Mutating a nanobody against a HicB family antitoxin

The surface this nanobody covers is a largely hydrophobic stretch of beta strands, bordered by a loop and an arginine-bearing helix. It belongs to a HicB family antitoxin from a type II toxin-antitoxin system of Phyllobacteriaceae. All structures and binding outcomes here are computed, and none has been measured.

Target sequence: MRIEHVALIHRLEDRRFRVSFPDVPQCIGTGGTPRRAVRSGRAALRKHIDSCVRRGSQLPVRSCFGPDIGDAFAMVFIAVECRERGGPTDGDPRTR

Starting nanobody: EVQLVESGGGLVQPGGSLRLSCAASDYTFSDYAMGWYRQAPGKGREFVAAILRSGSTYYADSVKGRFTISRDNSKNTVYLQMNSLRAEDTAVYYCAAFNVAGGFSEYWGQGTQVTVSS

This is the structural model for those sequences.
């Protein structure tokens, strides 16, 4: 199952970038380029989704409710694959 | 590679309307999330509106209720309908395309000027 969320990219004072997800505030990415920050953010989102599946918790719900964009550098859409339909053992985090 | 060409900018009086278009050169256009951004003189680039491949839309607070983003995948085109224009909307408007499926790809148009003045 493909899960897609809005992500905001912010430019930080020290030339780094931060990726945040308005609908999944615990997921944060950082990096020295937008590409690296997106990769970091996707990994955080994937880890959070895998944790939700492992615990049997409800997956984050995409909201049409618009976030406060503020001074975001860019807005992108980040997707991860979730294996909830294929069974909970697929993508077991024990194999990191 | 995606090339984006904006059009529809111009001079308009306060309270007027304009419709911006952004034509994409890539047949796989439907795989991209599209957005409009703007940059006023002496200011940084700011987000205006976005549309997901699913059709879901998002707007900056400053334009909600006045601007509408839409897309026509058969024409590889995204639109920004701008109503109730204000002097504060004066800026160069940029179309952008994002795809993060295999990494990070971003493409930007060269911009179209919108000027709202008496």
């Amino acid at each position: 199952m493909r899960i897609e969320h809005v992500a905001l990219i912010h430019r930080l004072e020290d030339r780094r970038f931060r990726v945040s997800f308005p609908d999944v505030p615990q997921c944060i990415g950082t990096g020295g380029t937008p590409r690296r920050a997106v990769r970091s953010g996707r990994a955080a989102l994937r880890k959070h989704i895998d944790s939700c599946v492992r615990r049997g918790s409800q997956l984050p719900v995409r909201s049409c409710f618009g976030p406060d964009i503020g001074d975001a550098f860019a807005m992108v859409f980040i997707a991860v694959e979730c294996r909830e339909r294929g069974g909970p053992t697929d993508g077991d985090p024990r194999t990191r | 590679e995606v090339q984006l060409v904006e059009s529809g900018g111009g001079l308009v009086q306060p309270g007027g309307s304009l419709r911006l278009s952004c034509a994409a050169s890539d047949y796989t256009f439907s795989d991209y999330a599209m957005g409009w951004y703007r940059q006023a003189p002496g200011k940084g680039r700011e987000f205006v509106a976005a549309i997901l491949r699913s059709g879901s839309t998002y707007y900056a607070d400053s334009v909600k209720g006045r601007f509408t983003i839409s897309r026509d995948n058969s024409k590889n085109t995204v639109y920004l309908q701008m109503n109730s224009l204000r002097a504060e909307d004066t800026a160069v408007y940029y179309c952008a395309a994002f795809n993060v499926a295999g990494g990070f790809s971003e493409y930007w148009g060269q911009g179209t000027q919108v000027t709202v003045s008496s």

Residues are numbered sequentially along each chain, not by an antibody scheme. Initially, the binder's CDR2 lies over target Met75 and Phe77, while its CDR3 reaches from the strands to the helix. Each mutant is made from, and compared with, the parent, meaning the best binder design so far.

1. Does A33D+G102D weaken or strengthen binding to the target? Prediction: It strengthens binding greatly, and this mutant becomes the parent. In CDR1, Ala33 rests against target Phe77. Asp33 keeps that contact, reaches target Val76 and hydrogen-bonds to the Phe77 backbone. In CDR3, Asp102 makes a backbone hydrogen bond to target Arg35, where glycine has no steady partner. Binder Phe47 also gains a backbone hydrogen bond with target Gly70. The added bonds plausibly help, but neither mutation can be credited alone.

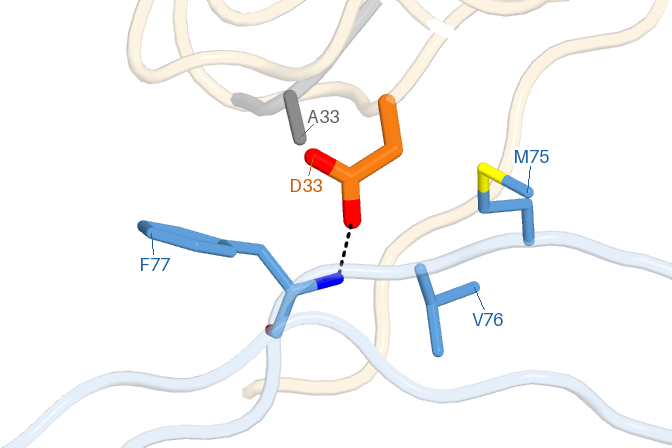
A33D is shown with the old side chain in gray, the new one in orange, and target Met75, Val76 and Phe77 in blue. Each close-up shows one of several predicted models, with close polar atoms joined by dashes; the text counts only contacts that most of the models share.

2. How would you characterise the impact of L52Y+R53M on the bound state? Prediction: The bound state is severely destabilised. In CDR2, Tyr52 keeps most of leucine's strand contacts and bonds to the backbone of target Met75. Met53, however, gives up arginine's salt bridge with target Glu4 and its hydrogen bond to the Phe77 backbone, and binder Asp33 loses its hold too. These lost polar contacts probably outweigh anything tyrosine adds.

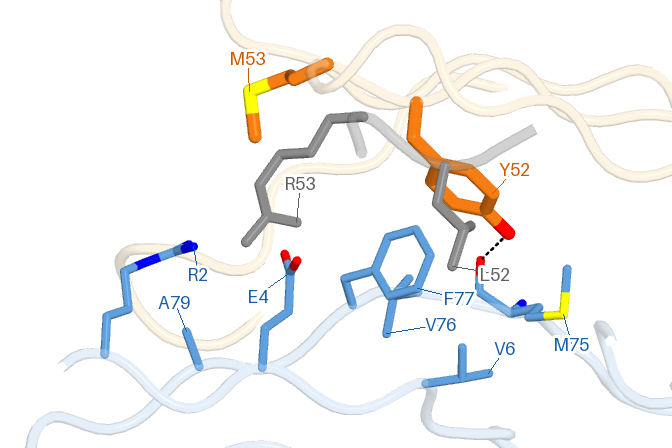
L52Y+R53M is shown with target residues including Glu4, Val6, Met75 and Phe77.

3. Does the F98D mutant bind the target less well than the parent? Prediction: Yes, far less well. Phe98, in CDR3, lies against target Ala74 and Val76. The mutant cannot be placed reliably on the target, so its contacts are unknown. A negative charge may be hard to accommodate here in this parent.

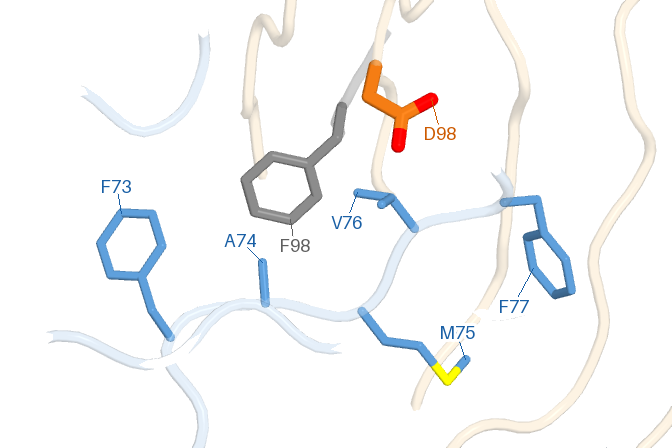
F98D is shown beside the target strand from Phe73 to Phe77.

4. Would D102Y+F104Y leave the nanobody binding any differently from the parent? Prediction: Yes, more weakly. In CDR3, Tyr102 trades the bond to target Arg35 for one to Glu81. Tyr104 stays on the target helix but loses phenylalanine's contacts with target Ile9 and Phe73, and binder Phe47 parts from target Gly70. A hydroxyl at position 104 may suit that nonpolar patch poorly, though either mutation could be responsible.

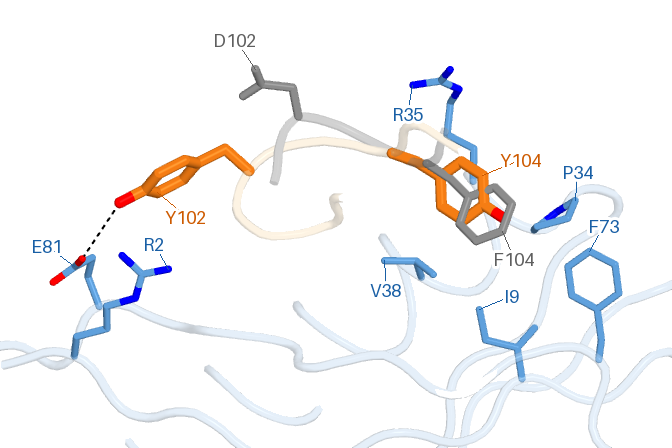
D102Y+F104Y is shown with target residues including Ile9, Arg35, Phe73 and Glu81.

5. Does E106V weaken or strengthen binding to the target? Prediction: It weakens binding sharply. Glu106, in CDR3, only grazes target Phe73, and valine finds no lasting partner. Binder Phe47 again loses target Gly70, but the direct contacts do not explain so large an effect.

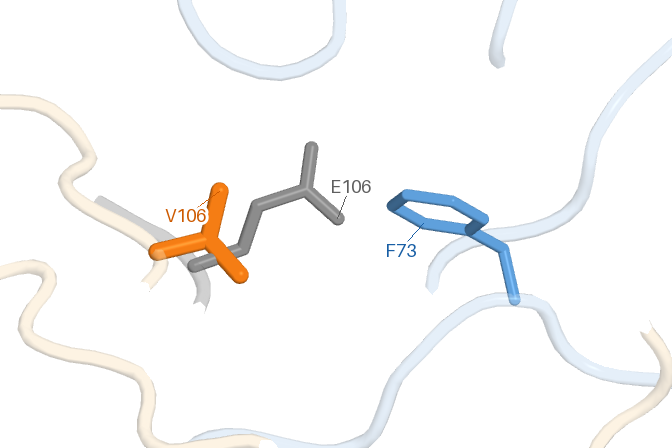
E106V is shown next to target Phe73.

6. How would you characterise the impact of F98L+F104L on the bound state? Prediction: It is greatly destabilised. In the parent's CDR3, Phe98 covers target Ala74 and Val76, while Phe104 nestles among target Ile9, Pro34, Arg35 and Phe73. No dependable arrangement emerges with the two smaller leucines, suggesting that hydrophobicity alone is insufficient at one or both positions.

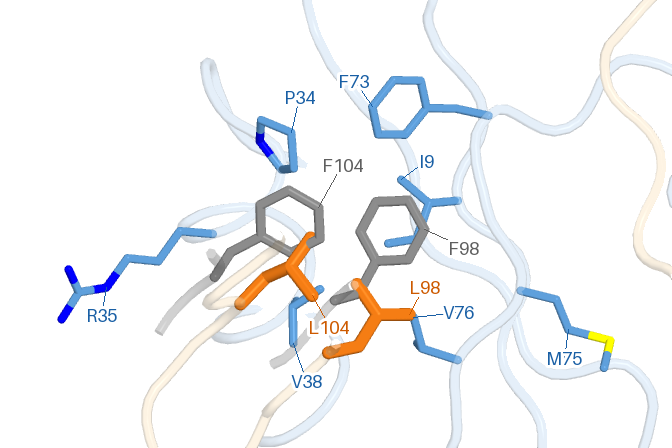
F98L+F104L is shown with target residues including Ile9, Pro34, Phe73 and Val76.

7. Does the Y59F+F104I mutant bind the target less well than the parent? Prediction: Yes, much less well. Position 59, in CDR2, only skims the target loop with either side chain. Ile104 keeps just target Pro34 from phenylalanine's patch, and the binder shifts, losing contacts at its Asp33 and Phe47. The missing ring at 104 is the likelier cause, although it is not tested alone.

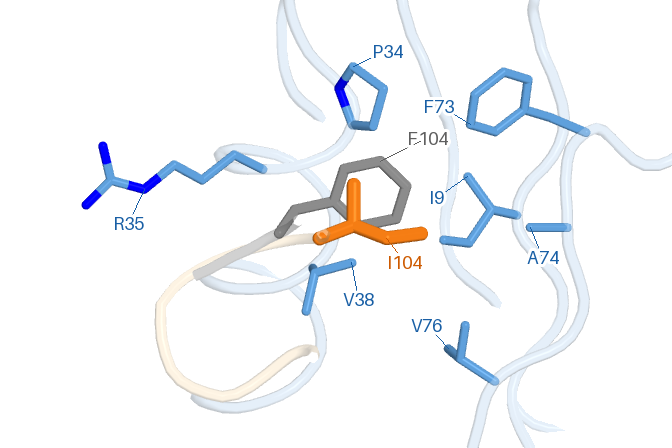
F104I is shown with target residues including Ile9, Pro34, Arg35 and Phe73.

8. Would F98K leave the nanobody binding any differently from the parent? Prediction: Yes, more strongly, and the mutation is carried forward. Lys98 replaces packing against target Ala74 and Val76 with a hydrogen bond to the Met75 backbone, a role suited to its long reach and terminal amine. The binder repositions: Asp33 loses its strand contacts, while framework Tyr37 meets target Ile69 and framework Phe47 meets target Phe65 and Phe77. The gain may owe as much to this new seating as to the bond.

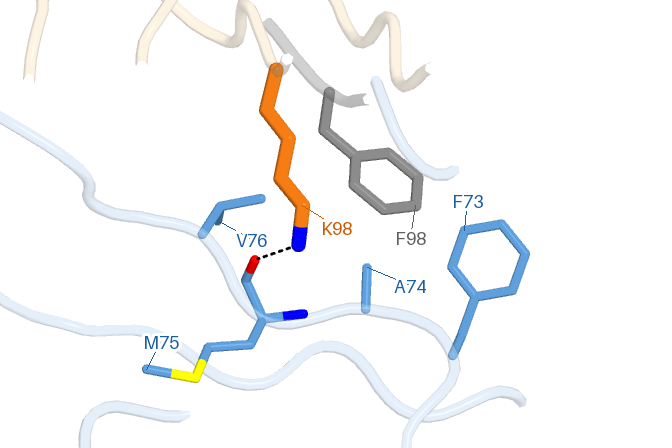
F98K is shown with target Phe73, Ala74, Met75 and Val76.

9. Does G103Y weaken or strengthen binding to the target? Prediction: It weakens binding greatly. Gly103, in CDR3, lightly brushes target Arg35, and the mutant yields no trustworthy complex. Tyrosine may crowd the target helix or prevent a loop shape that glycine allows.

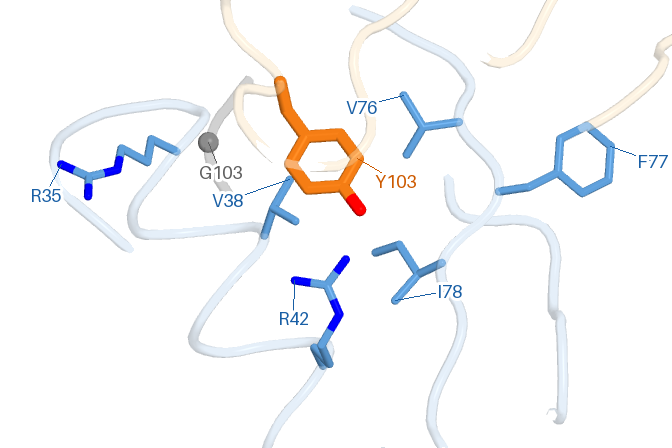
G103Y is laid onto the parent's pose, with target residues including Arg35, Val38 and Arg42.

10. How would you characterise the impact of Y58W+A101Q on the bound state? Prediction: It is stabilised, and both mutations pass into the parent. In CDR2, Tyr58 hydrogen-bonds to target Glu4 and leans on Phe65 and Phe77. The broader Trp58 gives up that bond and spreads across target Glu4, His5, Val6, Arg62 and Phe77, while binder Thr57 gains a backbone hydrogen bond to target Arg62. Position 101, in CDR3, hardly meets target Arg42 before or after.

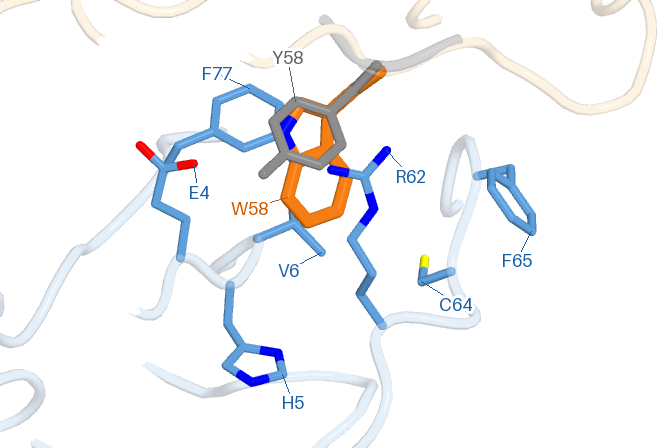
Y58W is shown with target residues including Glu4, His5, Val6, Arg62 and Phe77.

11. Does the Q101A mutant bind the target less well than the parent? Prediction: No, about as well, and the parent keeps Gln101. Both side chains merely graze target Arg42. This reversal leaves Trp58 in place, so it identifies tryptophan as the source of the preceding gain.

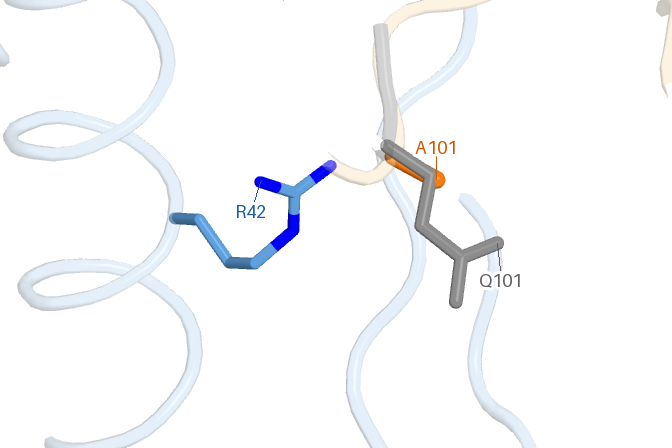
Q101A is shown beside target Arg42.

12. Would E106Q leave the nanobody binding any differently from the parent? Prediction: Yes, far more weakly. A faint contact with target Ala74 becomes a faint one with Met75, which binder Tyr37 now also touches. These contacts do not account for the loss. Since glutamine is close to glutamate in shape, charge may be what matters.

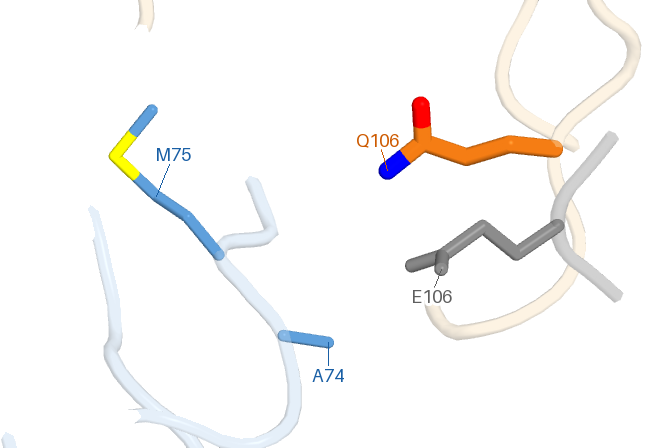
E106Q is shown with target Ala74 and Met75.

13. Does Q101A+E106Q weaken or strengthen binding to the target? Prediction: It weakens binding severely. The parent's Gln101 and Glu106 only skim target Arg42 and Ala74, and the mutant's placement is too uncertain to read. The single mutants point to E106Q as the probable cause.

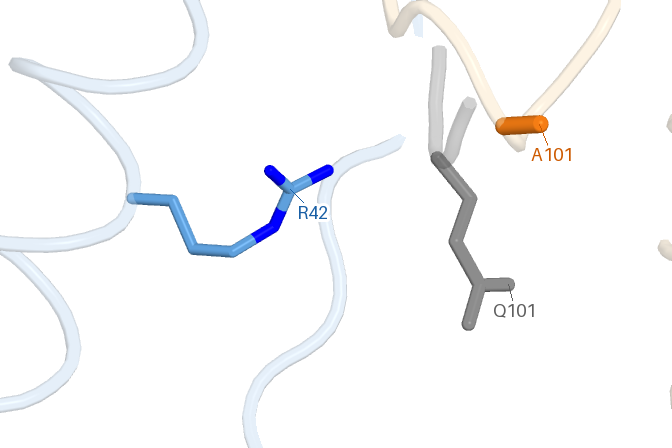
Q101A is shown near target Arg42, with the mutant laid onto the parent's pose.

14. How would you characterise the impact of K98D+E106Q on the bound state? Prediction: It is essentially unaltered, so the parent stays. Asp98 loses lysine's bond to the backbone of target Met75 and rests against Val76 instead, while Gln106 remains at the fringe of that strand. K98D thus offsets the large cost of E106Q, suggesting that the two binder positions are coupled.

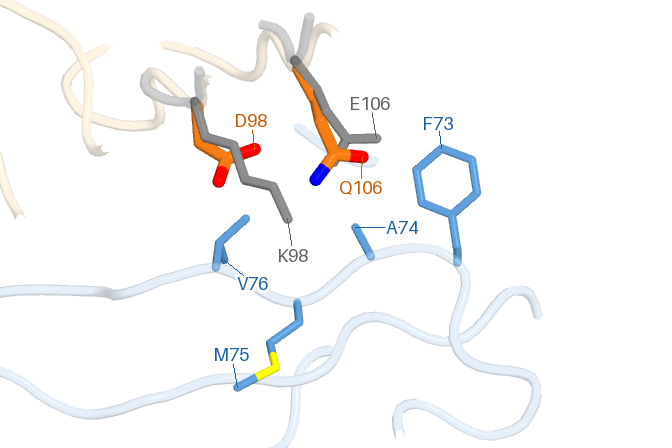
K98D+E106Q is shown along the target strand from Phe73 to Val76.

15. Does the L52Y+G103F mutant bind the target less well than the parent? Prediction: Yes, far less well. The parent's Leu52 fits against target Glu4 and Phe77, and its Gly103 brushes target Arg35. The mutant has no reliable bound structure. Both positions also fare badly in earlier mutants carrying aromatic rings there, so excess bulk at either could be to blame.

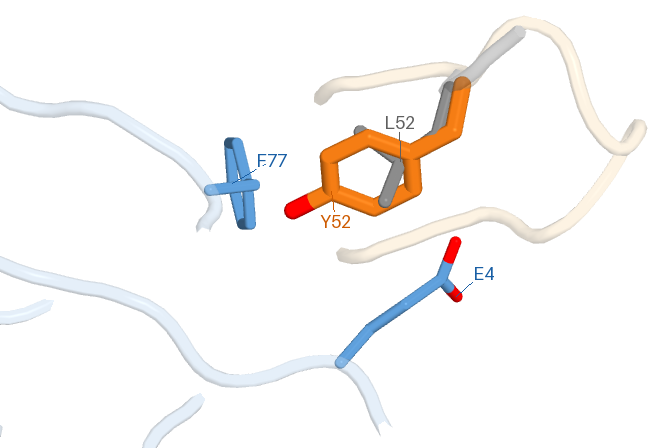
L52Y is laid onto the parent's pose beside target Glu4 and Phe77.

16. Would K98D alone leave the nanobody binding any differently from the parent? Prediction: Yes, much more weakly. The bond to the backbone of target Met75 disappears, and Asp98 scarcely reaches Met75 or Val76. Aspartate here fares badly in both mutants that retain binder Glu106, yet is tolerated with Gln106. Repulsion between the two acidic side chains is a reasonable inference.

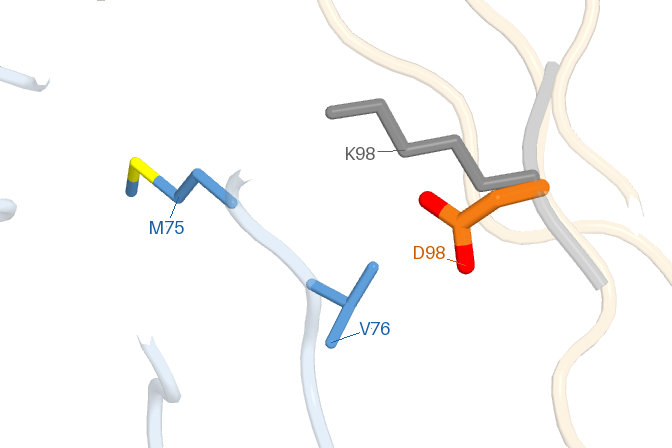
K98D is shown with target Met75 and Val76.

17. Does S54N+K98R weaken or strengthen binding to the target? Prediction: It weakens binding greatly. In CDR2, Asn54 loses serine's hydrogen bond to target Glu4. Arg98 keeps the positive charge but lies against target Ala74 instead of bonding to Met75. The binder shifts, its Leu52 and Ser56 also release target Glu4, and its Phe47 leaves target Phe77. Both swaps look conservative, but either larger side chain may upset the hydrogen-bond geometry.

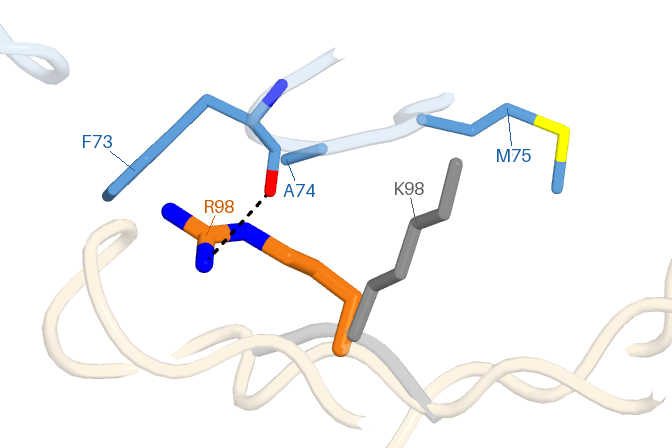
K98R is shown with target Phe73, Ala74 and Met75, with the parent laid onto the new pose.

18. Would Q101A+S105D leave the nanobody binding any differently from the parent? Prediction: No, essentially no differently, and the parent is retained. Ala101 turns a glancing contact with target Arg42 into a backbone hydrogen bond, without evident net benefit. Position 105, also in CDR3, has no steady target partner as serine or aspartate.

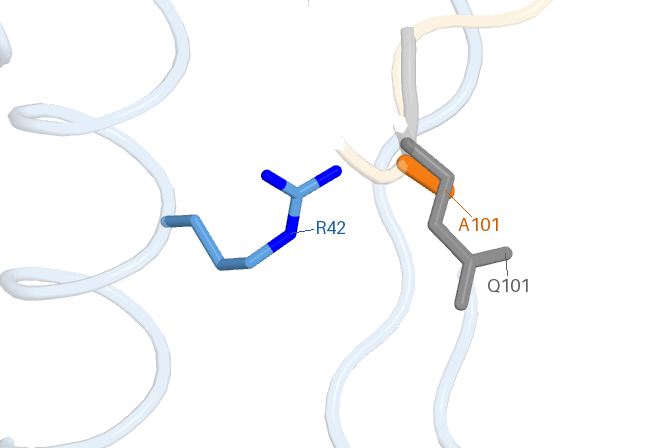
Q101A is shown next to target Arg42.

The best design overall carries A33D+Y58W+F98K+A101Q+G102D. It is predicted to bind far better than the starting nanobody, and its interface is modelled with confidence.

Final sequence: EVQLVESGGGLVQPGGSLRLSCAASDYTFSDYDMGWYRQAPGKGREFVAAILRSGSTWYADSVKGRFTISRDNSKNTVYLQMNSLRAEDTAVYYCAAKNVQDGFSEYWGQGTQVTVSS

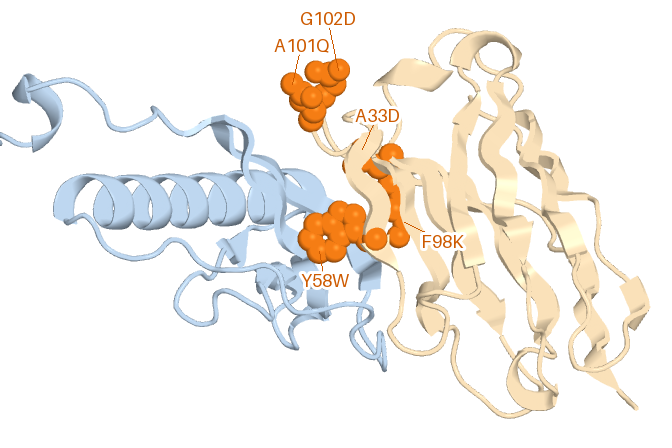
The whole final complex is shown with the target in pale blue, the binder in pale orange, and side chains that differ from the start as orange spheres.

What does this target want from a binder? The predictions favor broad nonpolar cover of its strands, edged with hydrogen bonds. Binder Phe47, Ala50, Leu52 and Trp58 gather around target Phe77, with tryptophan preferred to tyrosine at 58. The binder's small Ser54 and Ser56 bond to target Glu4, and its aromatic Tyr37 and Phe47 meet the target loop. Toward the helix, the favored design has hydrophobic Val100 against target Val38 and Val76, and the ring of Phe104 among target Ile9, Pro34, Arg35 and Phe73.

Binder positions 98 and 106 are best chosen together. The predictions favor Lys98, bonded to the backbone of target Met75, alongside Glu106, although Asp98 with Gln106 does about as well. Binder positions 101 and 105 appear tolerant of the swaps tried.

The predictions argue against pairing Asp98 with Glu106, removing the charge of Glu106 on its own, or replacing Gly103 with an aromatic residue. They also disfavor the mutants that alter binder Leu52, Arg53, Ser54 or Phe104, though that evidence comes only from combined mutations.